The target is a protein kinase domain-containing protein from Eubacteriales, possibly just one domain of it.

Target sequence: MNVIKDVNYDGINYNLREGMYRYIGSGSGRRVFDLENGYVVKVAKNRKGIAQNQVEYEIALADQTNLFAKIPNASMDYRFLIMEKAERMRNFSYIFMYFNVRNYRELFYLEPIRYNLYKYNLIPKDLARITSWGIINGRPVIIDYGFTYSVRRRYYSFF

Starting minibinder: MKPTVEEFKEKLREVDPDADDDFVENFAKEAAEMDPNNPEDKAWFIETYGGEEGEFIFYKMFFGR

The two are predicted to dock like this:
């Protein structure tokens, strides 16, 4: 697993410009591309995306629970973030079944999940989105966790 | 006086237009089982939406204004 240890971000940027990586999707702050090596790269579009990449990297470094997709590398300016590639989650009920809960309240009151919500100031509604989760080896993992309350309030409007 | 599951779905689509269909379906059922006068149910609902807009959404969902 040393392939991501010494990441050449100039090379990644060149390959992105040349269309060498498959586009996965985007949001208001980031674009996501498949590196085709078991990882994705999240490329910040603006200051919002920089803040999200930084928050995700910090959470991933501190996480001891395996709830979050791992982030082996990020560029020094947080413009680029390397994250484990997860399979698409098709239905949120898979998460309910995996954790043996009946609804969102029971899910977000499970001790390891509730602890992480509190610790990282994450918002349950954002983690209730199916697109905030993926599957790695049959396990649900959170793949979009840069939306802390402070990032959301500072860089996103309420519509 | 308490909204039905279907009424909660409609209200959710109005107040949270970015919510995916899966969330609308599941959370409307959850909301229909809540007692808006139970402080623990109210606190959970408000926590779901994270802070200042949670109280506004709670009012819209349960009291229809």
């Amino acid at each position: 697993m040393n392939v991501i240890k010494d990441v050449n971000y100039d090379g990644i940027n060149y390959n992105l410009r040349e269309g060498m990586y498959r586009y996965i999707g985007s949001g208001s702050g980031r674009r996501v591309f498949d590196l085709e090596n078991g990882y994705v790269v999240k490329v910040a579009k603006n200051r919002k995306g920089i803040a999200q990449n930084q928050v995700e990297y910090e959470i991933a470094l501190a996480d001891q629970t395996n709830l979050f997709a791992k982030i082996p590398n990020a560029s020094m300016d947080y413009r680029f973030l390397i994250m484990e590639k997860a399979e698409r989650m098709r239905n949120f009920s898979y998460i309910f079944m995996y954790f043996n809960v009946r609804n969102y309240r029971e899910l977000f009151y499970l001790e390891p999940i509730r602890y992480n919500l509190y610790k990282y100031n994450l918002i349950p509604k954002d983690l209730a989105r199916i697109t905030s989760w993926g599957i790695i080896n049959g396990r649900p993992v959170i793949i979009d966790y840069g939306f802390t309350y402070s990032v959301r309030r500072r860089y996103y409007s309420f519509f | 006086m308490k909204p039905t599951v279907e009424e909660f779905k409609e209200k959710l689509r109005e107040v949270d237009p970015d919510a995916d269909d899966d969330f609308v379906e599941n959370f409307a059922k959850e909301a229909a089982e809540m007692d808006p006068n139970n402080p623990e149910d109210k606190a959970w609902f408000i926590e779901t939406y994270g802070g200042e807009e949670g109280e506004f959404i709670f009012y819209k969902m349960f009291f229809g204004r």

None of these binders has been made or tested, so every structure and outcome here is a prediction.

How is binding affected by F56Y, at a position in the binder's fourth helix that has no consistent contact with the target? It isn't, really, according to the prediction. The tyrosine stays clear of the target too, so its hydroxyl has no partner there. The starting design remains the incumbent, the best so far.

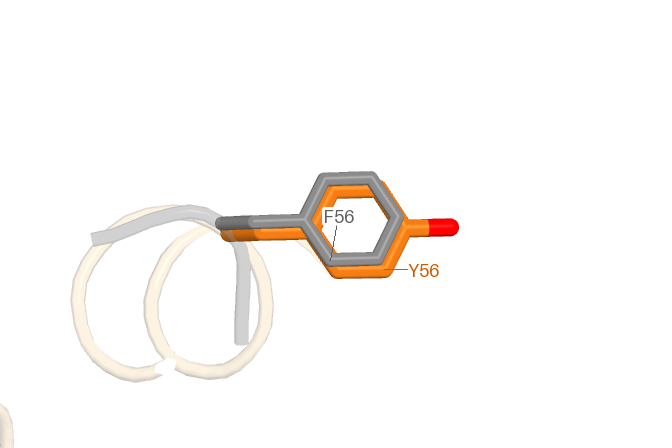
F56Y, with no target residue close enough to draw; close-ups show the old side chain in gray, the new one in orange and target residues in blue. Dashes in these pictures mark polar contacts in a single prediction; the description keeps to bonds found in a majority of the models.

Does F23W improve on the incumbent? F23, in the second helix, rests against the target's Y104, K125 and A128. No, predicted binding declines. Tryptophan reaches the same residues, but the binder's N26 loses touch with the target's F96. The larger ring may be nudging the helix out of place.

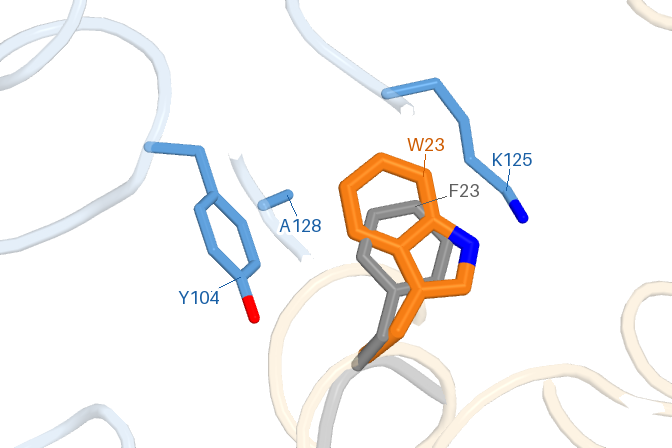
F23W with the target's Y104, K125 and A128.

How do D22A and G50R fare together? D22, in the second helix, lies against the target's F92 and hydrogen-bonds to its backbone, while G50, in a loop, grazes the target's I123 and Y149. The pair probably underperforms the incumbent by a wide margin, and no reliable complex emerges. Alanine cannot make that side-chain hydrogen bond, and arginine may crowd the loop, so either could be responsible.

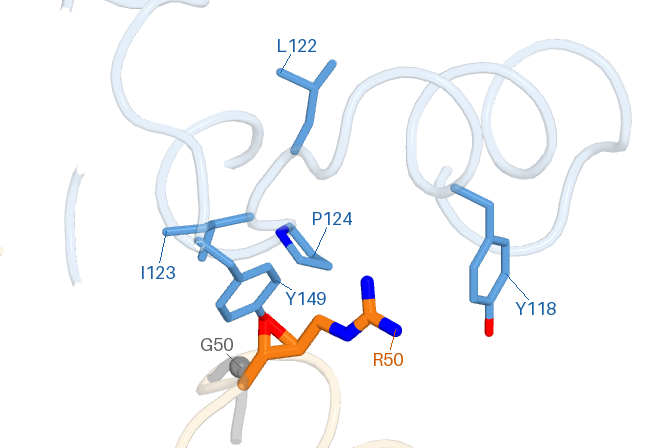
G50R with the target's Y118, L122, I123, P124 and Y149.

What do E40D and F63I do to binding? E40, in the third helix, hydrogen-bonds through its backbone to the target's R105, and F63, in the fourth, has no regular target partner. Very little, in the model. D40 keeps the bond, as a backbone contact well might, and I63 stays off the interface. The binder's G50 gains a backbone hydrogen bond to the target's R152, but the incumbent stands.

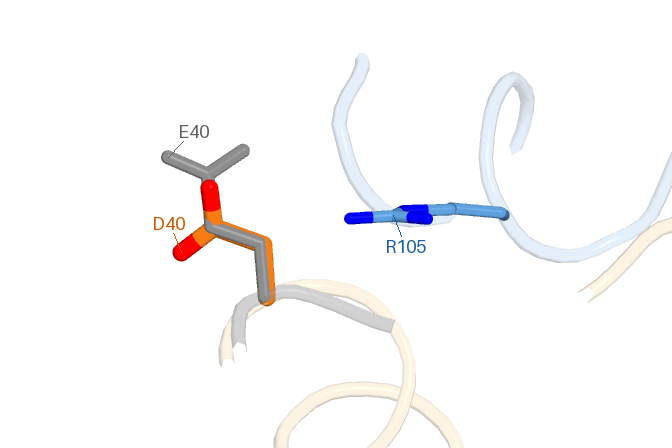
E40D with the target's R105.

Is binding any better with D22V alone, replacing the aspartate that touches the target's F92 and bonds to its backbone? No, it is predicted to be far worse, with no dependable docking. Valine offers a greasy surface but no side-chain hydrogen bond, which suggests that the aspartate's polar grip matters. Losing it could also account for the earlier D22A result.

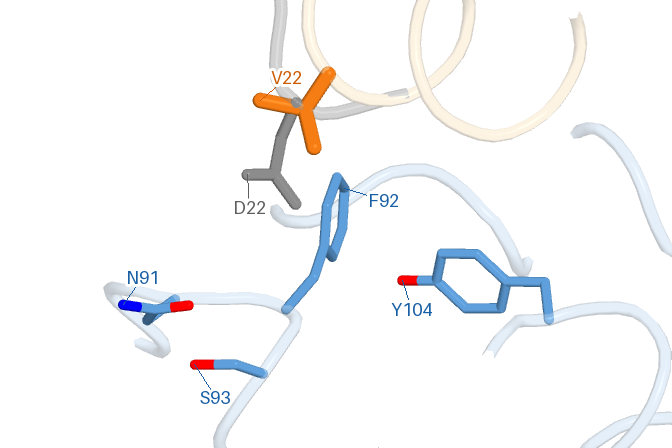
D22V with the target's N91, F92, S93 and Y104.

How does D22T with F23E measure up? These neighbors hold the target's F92 and its Y104, K125 and A128 patch, respectively. The variant probably falls far short of the incumbent, and its placement is uncertain. Threonine may be a poor substitute for aspartate's carboxylate, and glutamate puts a charge where a nonpolar ring sat. Their effects cannot be separated.

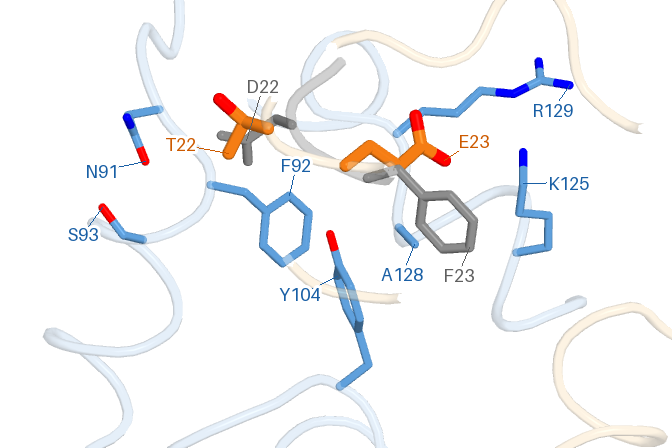
D22T and F23E laid onto the earlier design's pose, with the target's N91, F92, S93, Y104, K125, A128 and R129.

How does binding respond to T48K and E53L? T48, in the third helix, leans on the target's K125 and shares a backbone-to-backbone hydrogen bond with it, while E53, in the fourth, forms a salt bridge with the target's R152. Very negatively, the prediction says, and no trustworthy arrangement appears. Lysine may be repelled by K125, and leucine cannot form the salt bridge.

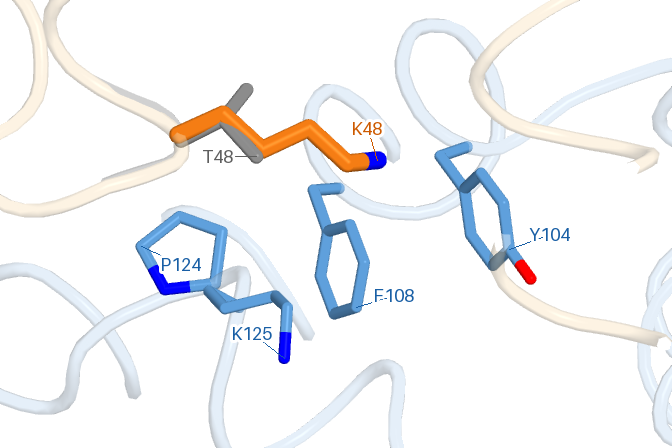
T48K laid onto the earlier design's pose, with the target's Y104, F108, P124 and K125.

Do A19K and D41Y improve binding? The loop residue A19 just brushes the target's K125, and D41, in the third helix, makes a salt bridge with the target's R105. No, computed binding drops steeply, leaving the binding mode unresolved. Both mutations make the binder more positive next to basic target residues, a plausible shared cause.

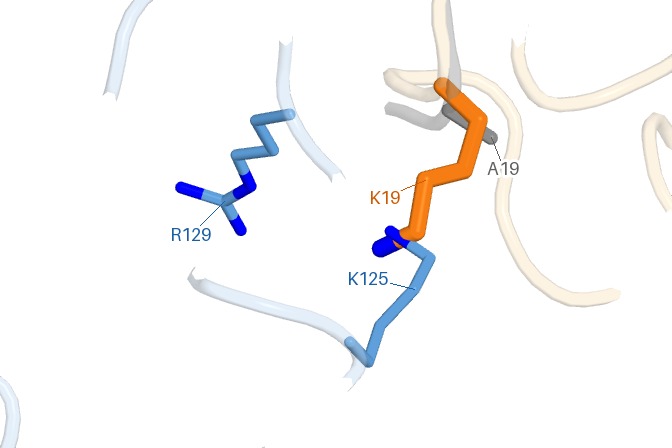
A19K laid onto the earlier design's pose, with the target's K125 and R129.

Where do N26W and T48R leave the design? N26, in the second helix, sits against the target's F96 and Y104, and T48 against its K125. Probably far behind the incumbent, without a credible complex. Tryptophan may be too large for its slot, and arginine again brings positive charge toward K125, though neither is tried alone.

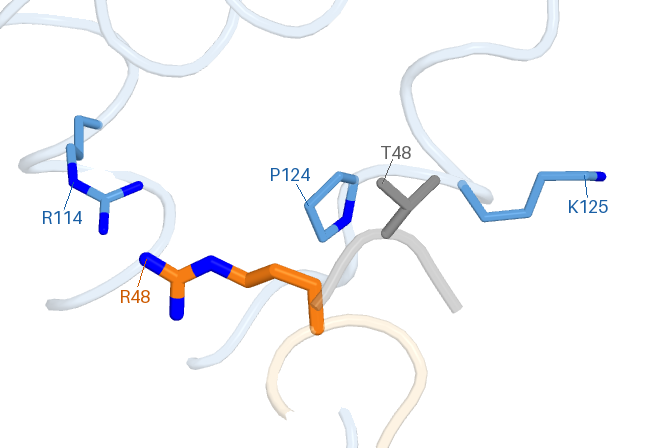
T48R laid onto the earlier design's pose, with the target's R114, P124 and K125.

How is binding affected by W44F together with F56Y? W44, in the third helix, covers the target's Y104, R105, F108 and Y109, while F56 lies off the interface. Positively, by prediction, and this becomes the incumbent. F44 keeps R105, F108 and Y109 but leaves Y104, and Y56 still has no steady partner. The binder's N26 also loses the target's F96, and its E47 loses a salt bridge to R114.

Since F56Y alone changed little, W44F is the likelier source of the gain. The smaller ring may fit more comfortably, but the contacts do not explain the improvement.

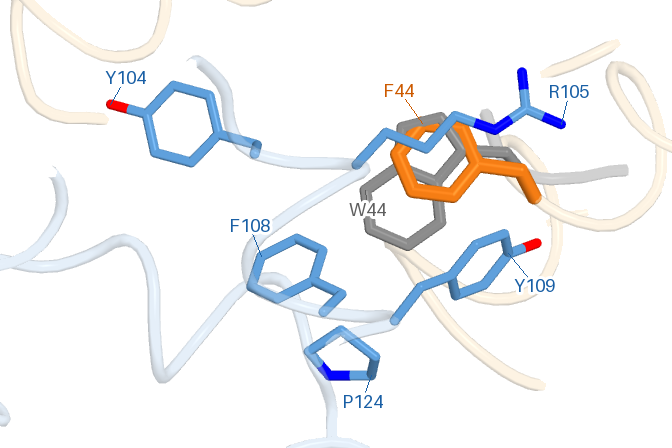
W44F with the target's Y104, R105, F108, Y109 and P124.

Does T48L bind better than this new incumbent? The threonine touches the target's K125, and their backbones share a hydrogen bond. Yes, predicted binding improves, and the mutation is kept. Leucine preserves the backbone bond and extends to the target's F108 and P124, apparently filling a hydrophobic patch that threonine could not reach. The binder's N26 regains F96 and its F44 meets Y104, although E40 gives up its bond to R105.

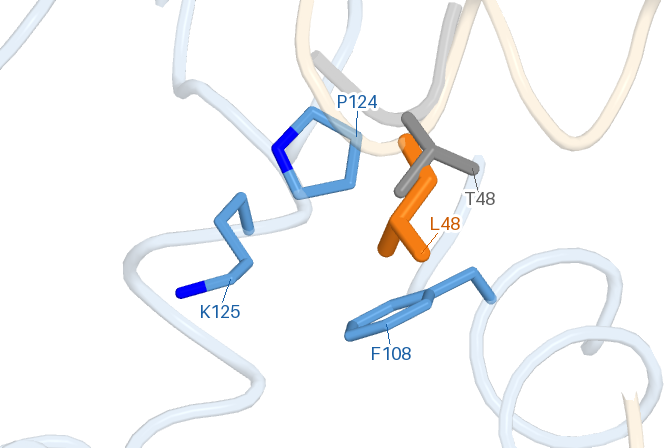
T48L with the target's F108, P124 and K125.

How does M34D compare, at a loop position that only skims the target's R105? It probably performs far worse than the incumbent, and the model cannot settle on a docking. An acid near arginine sounds attractive, and so faint an original contact explains little. Perhaps methionine supports the binder's own fold, or aspartate clashes with nearby binder acids.

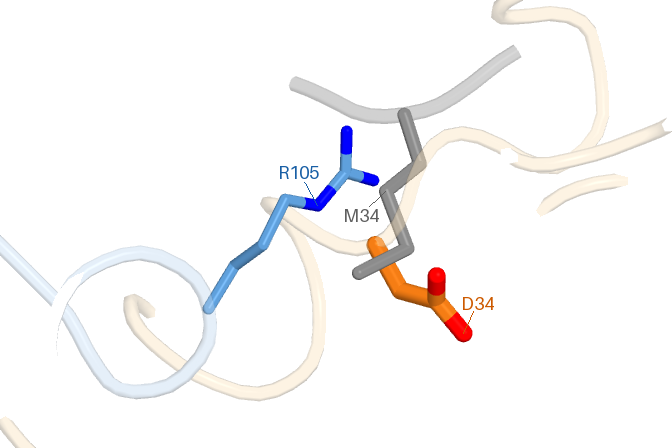
M34D laid onto the earlier design's pose, with the target's R105.

What happens to binding with F23Y and L48E? F23 lies on the target's Y104, K125 and A128, while L48 meets F108 and P124 and bonds to K125 through the backbone. It is predicted to suffer badly, with no well-defined complex. Glutamate puts a charge on a hydrophobic patch, a cost that nearby K125 may not repay, and tyrosine's hydroxyl could add to the trouble.

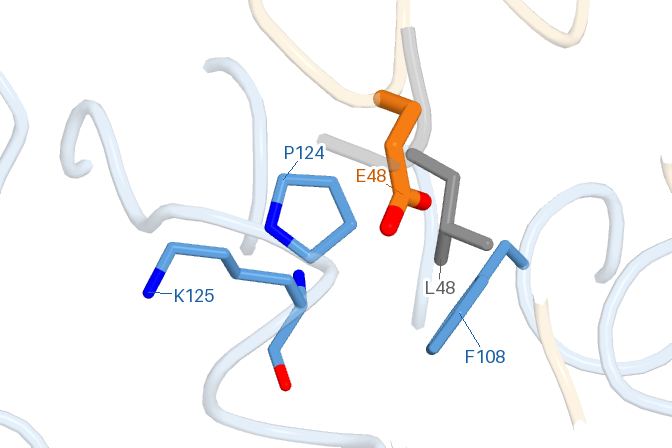
L48E with the target's F108, P124 and K125.

Is there an improvement from V15A and A28S, in the first and second helices, where neither residue has lasting contact with the target? Yes, computed binding improves, and both mutations join the incumbent. The new residues also stay off the interface, but the binder's L48 now presses against the target's K125 as well. A subtle shift in the helices is possible, though the contacts reveal little and neither mutation can be singled out.

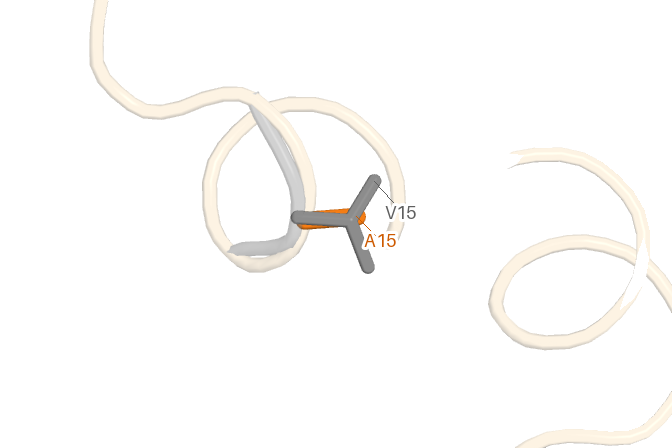
V15A, with no target residue close enough to draw.

How do E30K and M34L stack up? E30, in the second helix, lies against the target's N103 and Y104 and hydrogen-bonds to the backbone of Y104 and R105, which M34 lightly touches. They probably trail the incumbent badly, and the binder finds no convincing position. Lysine cannot accept those hydrogen bonds and may repel R105. However, replacing M34 was costly before, so leucine may share the blame.

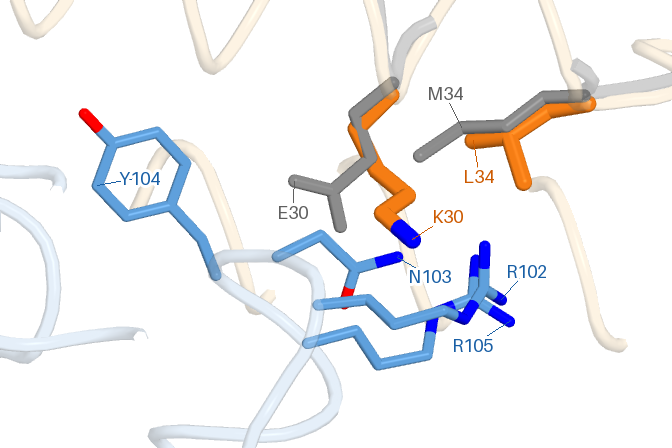
E30K and M34L laid onto the earlier design's pose, with the target's R102, N103, Y104 and R105.

How is binding affected by D20N and L48I? The loop residue D20 hydrogen-bonds to the backbone of the target's I130, and L48 contacts F108, P124 and K125. Very negatively, in the model. I48 keeps leucine's contacts and adds Y104, but N20 loses the hydrogen bond and merely grazes R129 and I130. The binder's F44 picks up the target's F108, while its E47 drops a hydrogen bond to Y109. Losing D20's bond is the most visible suspect, though isoleucine's branching could matter too.

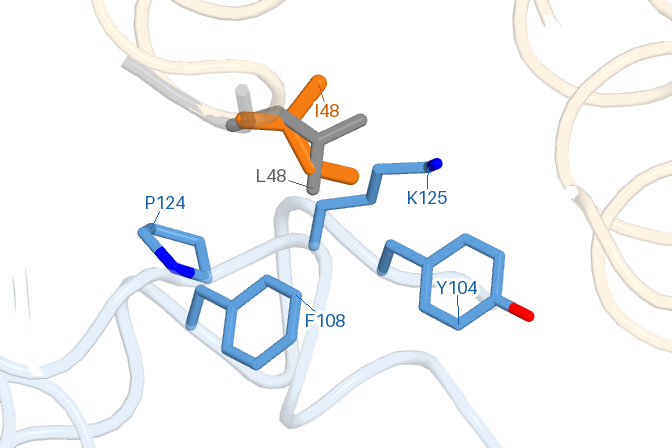
L48I with the target's Y104, F108, P124 and K125.

Do F23H and Y49L strengthen binding? F23 covers the target's Y104, K125 and A128, while Y49, in the third helix, rests on K125 and makes a backbone hydrogen bond to the target's R152. No, the expected binding is much weaker. H23 hydrogen-bonds to Y104 and the backbone of A128 but leaves K125, and L49 scarcely reaches K125 and loses R152.

Among other shifts, the binder's D16 gains a salt bridge to the target's R129, while D20 loses I130 and F27 loses Y104. New polar contacts apparently cannot make up for the lost aromatic packing and the displaced anchors.

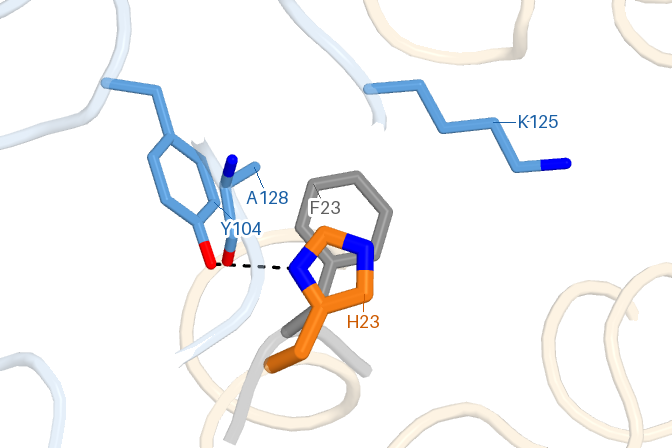
F23H with the target's Y104, K125 and A128.

How do F23I and E30D perform? Both original residues touch the target's Y104, with F23 also reaching K125 and A128, and E30 meeting N103 and the backbone of Y104 and R105. Probably far below the incumbent. I23 contacts only A128 and R129, and D30 keeps the backbone bonds and N103 but no longer lies against Y104. The binder's D20 trades its I130 bond for a salt bridge with R129, and D22 moves from F92 to I130. The shorter side chains seem to let this helix slide off its anchors.

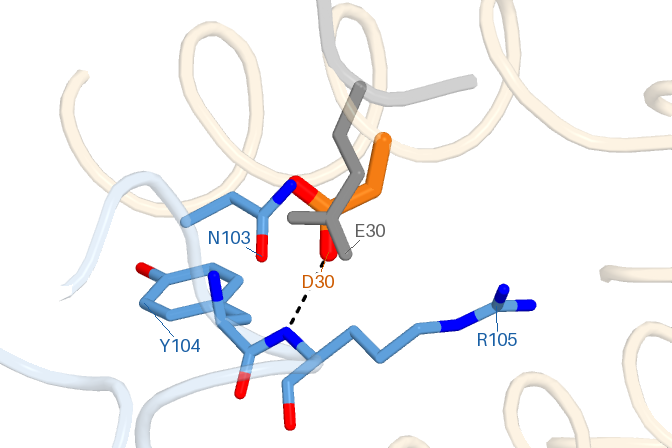
E30D with the target's N103, Y104 and R105.

What is the effect of F27Y, on a second-helix ring that lies against the target's Y104? Negative, the prediction says. Tyrosine keeps that contact and the binder's F44 gains the target's F108, but E47 loses its hydrogen bond to Y109 and G50 loses its bond to R152. The hydroxyl finds no target partner and may disturb how the binder sits.

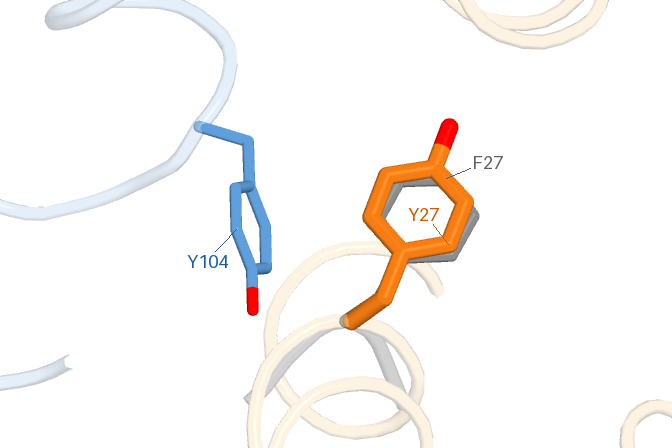
F27Y with the target's Y104.

The best design overall carries V15A, A28S, W44F, T48L and F56Y. It is predicted to bind far better than the starting design, and its interface is modelled with confidence.

Final minibinder: MKPTVEEFKEKLREADPDADDDFVENFSKEAAEMDPNNPEDKAFFIELYGGEEGEYIFYKMFFGR

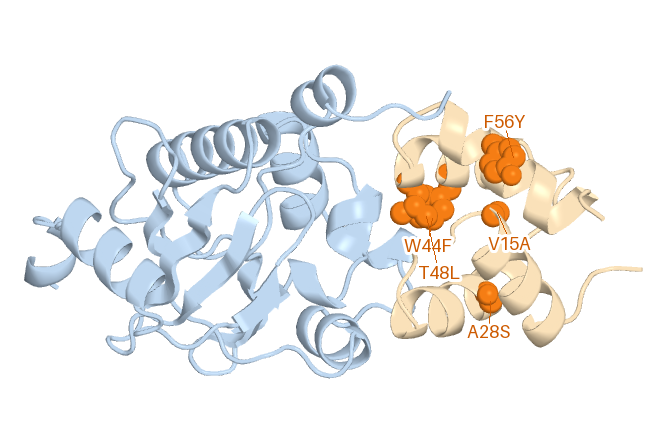
The whole final complex, with the target in pale blue, the binder in pale orange and side chains that differ from the start as orange spheres.

The predictions favor a nonpolar center built around the target's Y104, F108, Y109 and P124. On the binder, that means phenylalanine at 23, 27 and 44, leucine at 48, and a modest side chain like N26 beside the target's F96. Extra bulk or a hydroxyl does not pay: F23W and F27Y each lower predicted binding, and every variant with a charge at 48 fares badly, though always alongside another mutation.

Around that center, the predictions favor acids. The binder's D20, D22 and E30 grip the target's backbone at I130, F92 and Y104 to R105, with D22 the best supported by a single mutation. D16, D41 and E47 pair with the target's K125, R105 and R114, while Y49 rests on K125 and joins G50 in backbone bonds to R152. The modelled results argue against removing these anchors, adding positive charge near the target's basic residues, or assuming that a lightly touching residue such as M34 is free to change.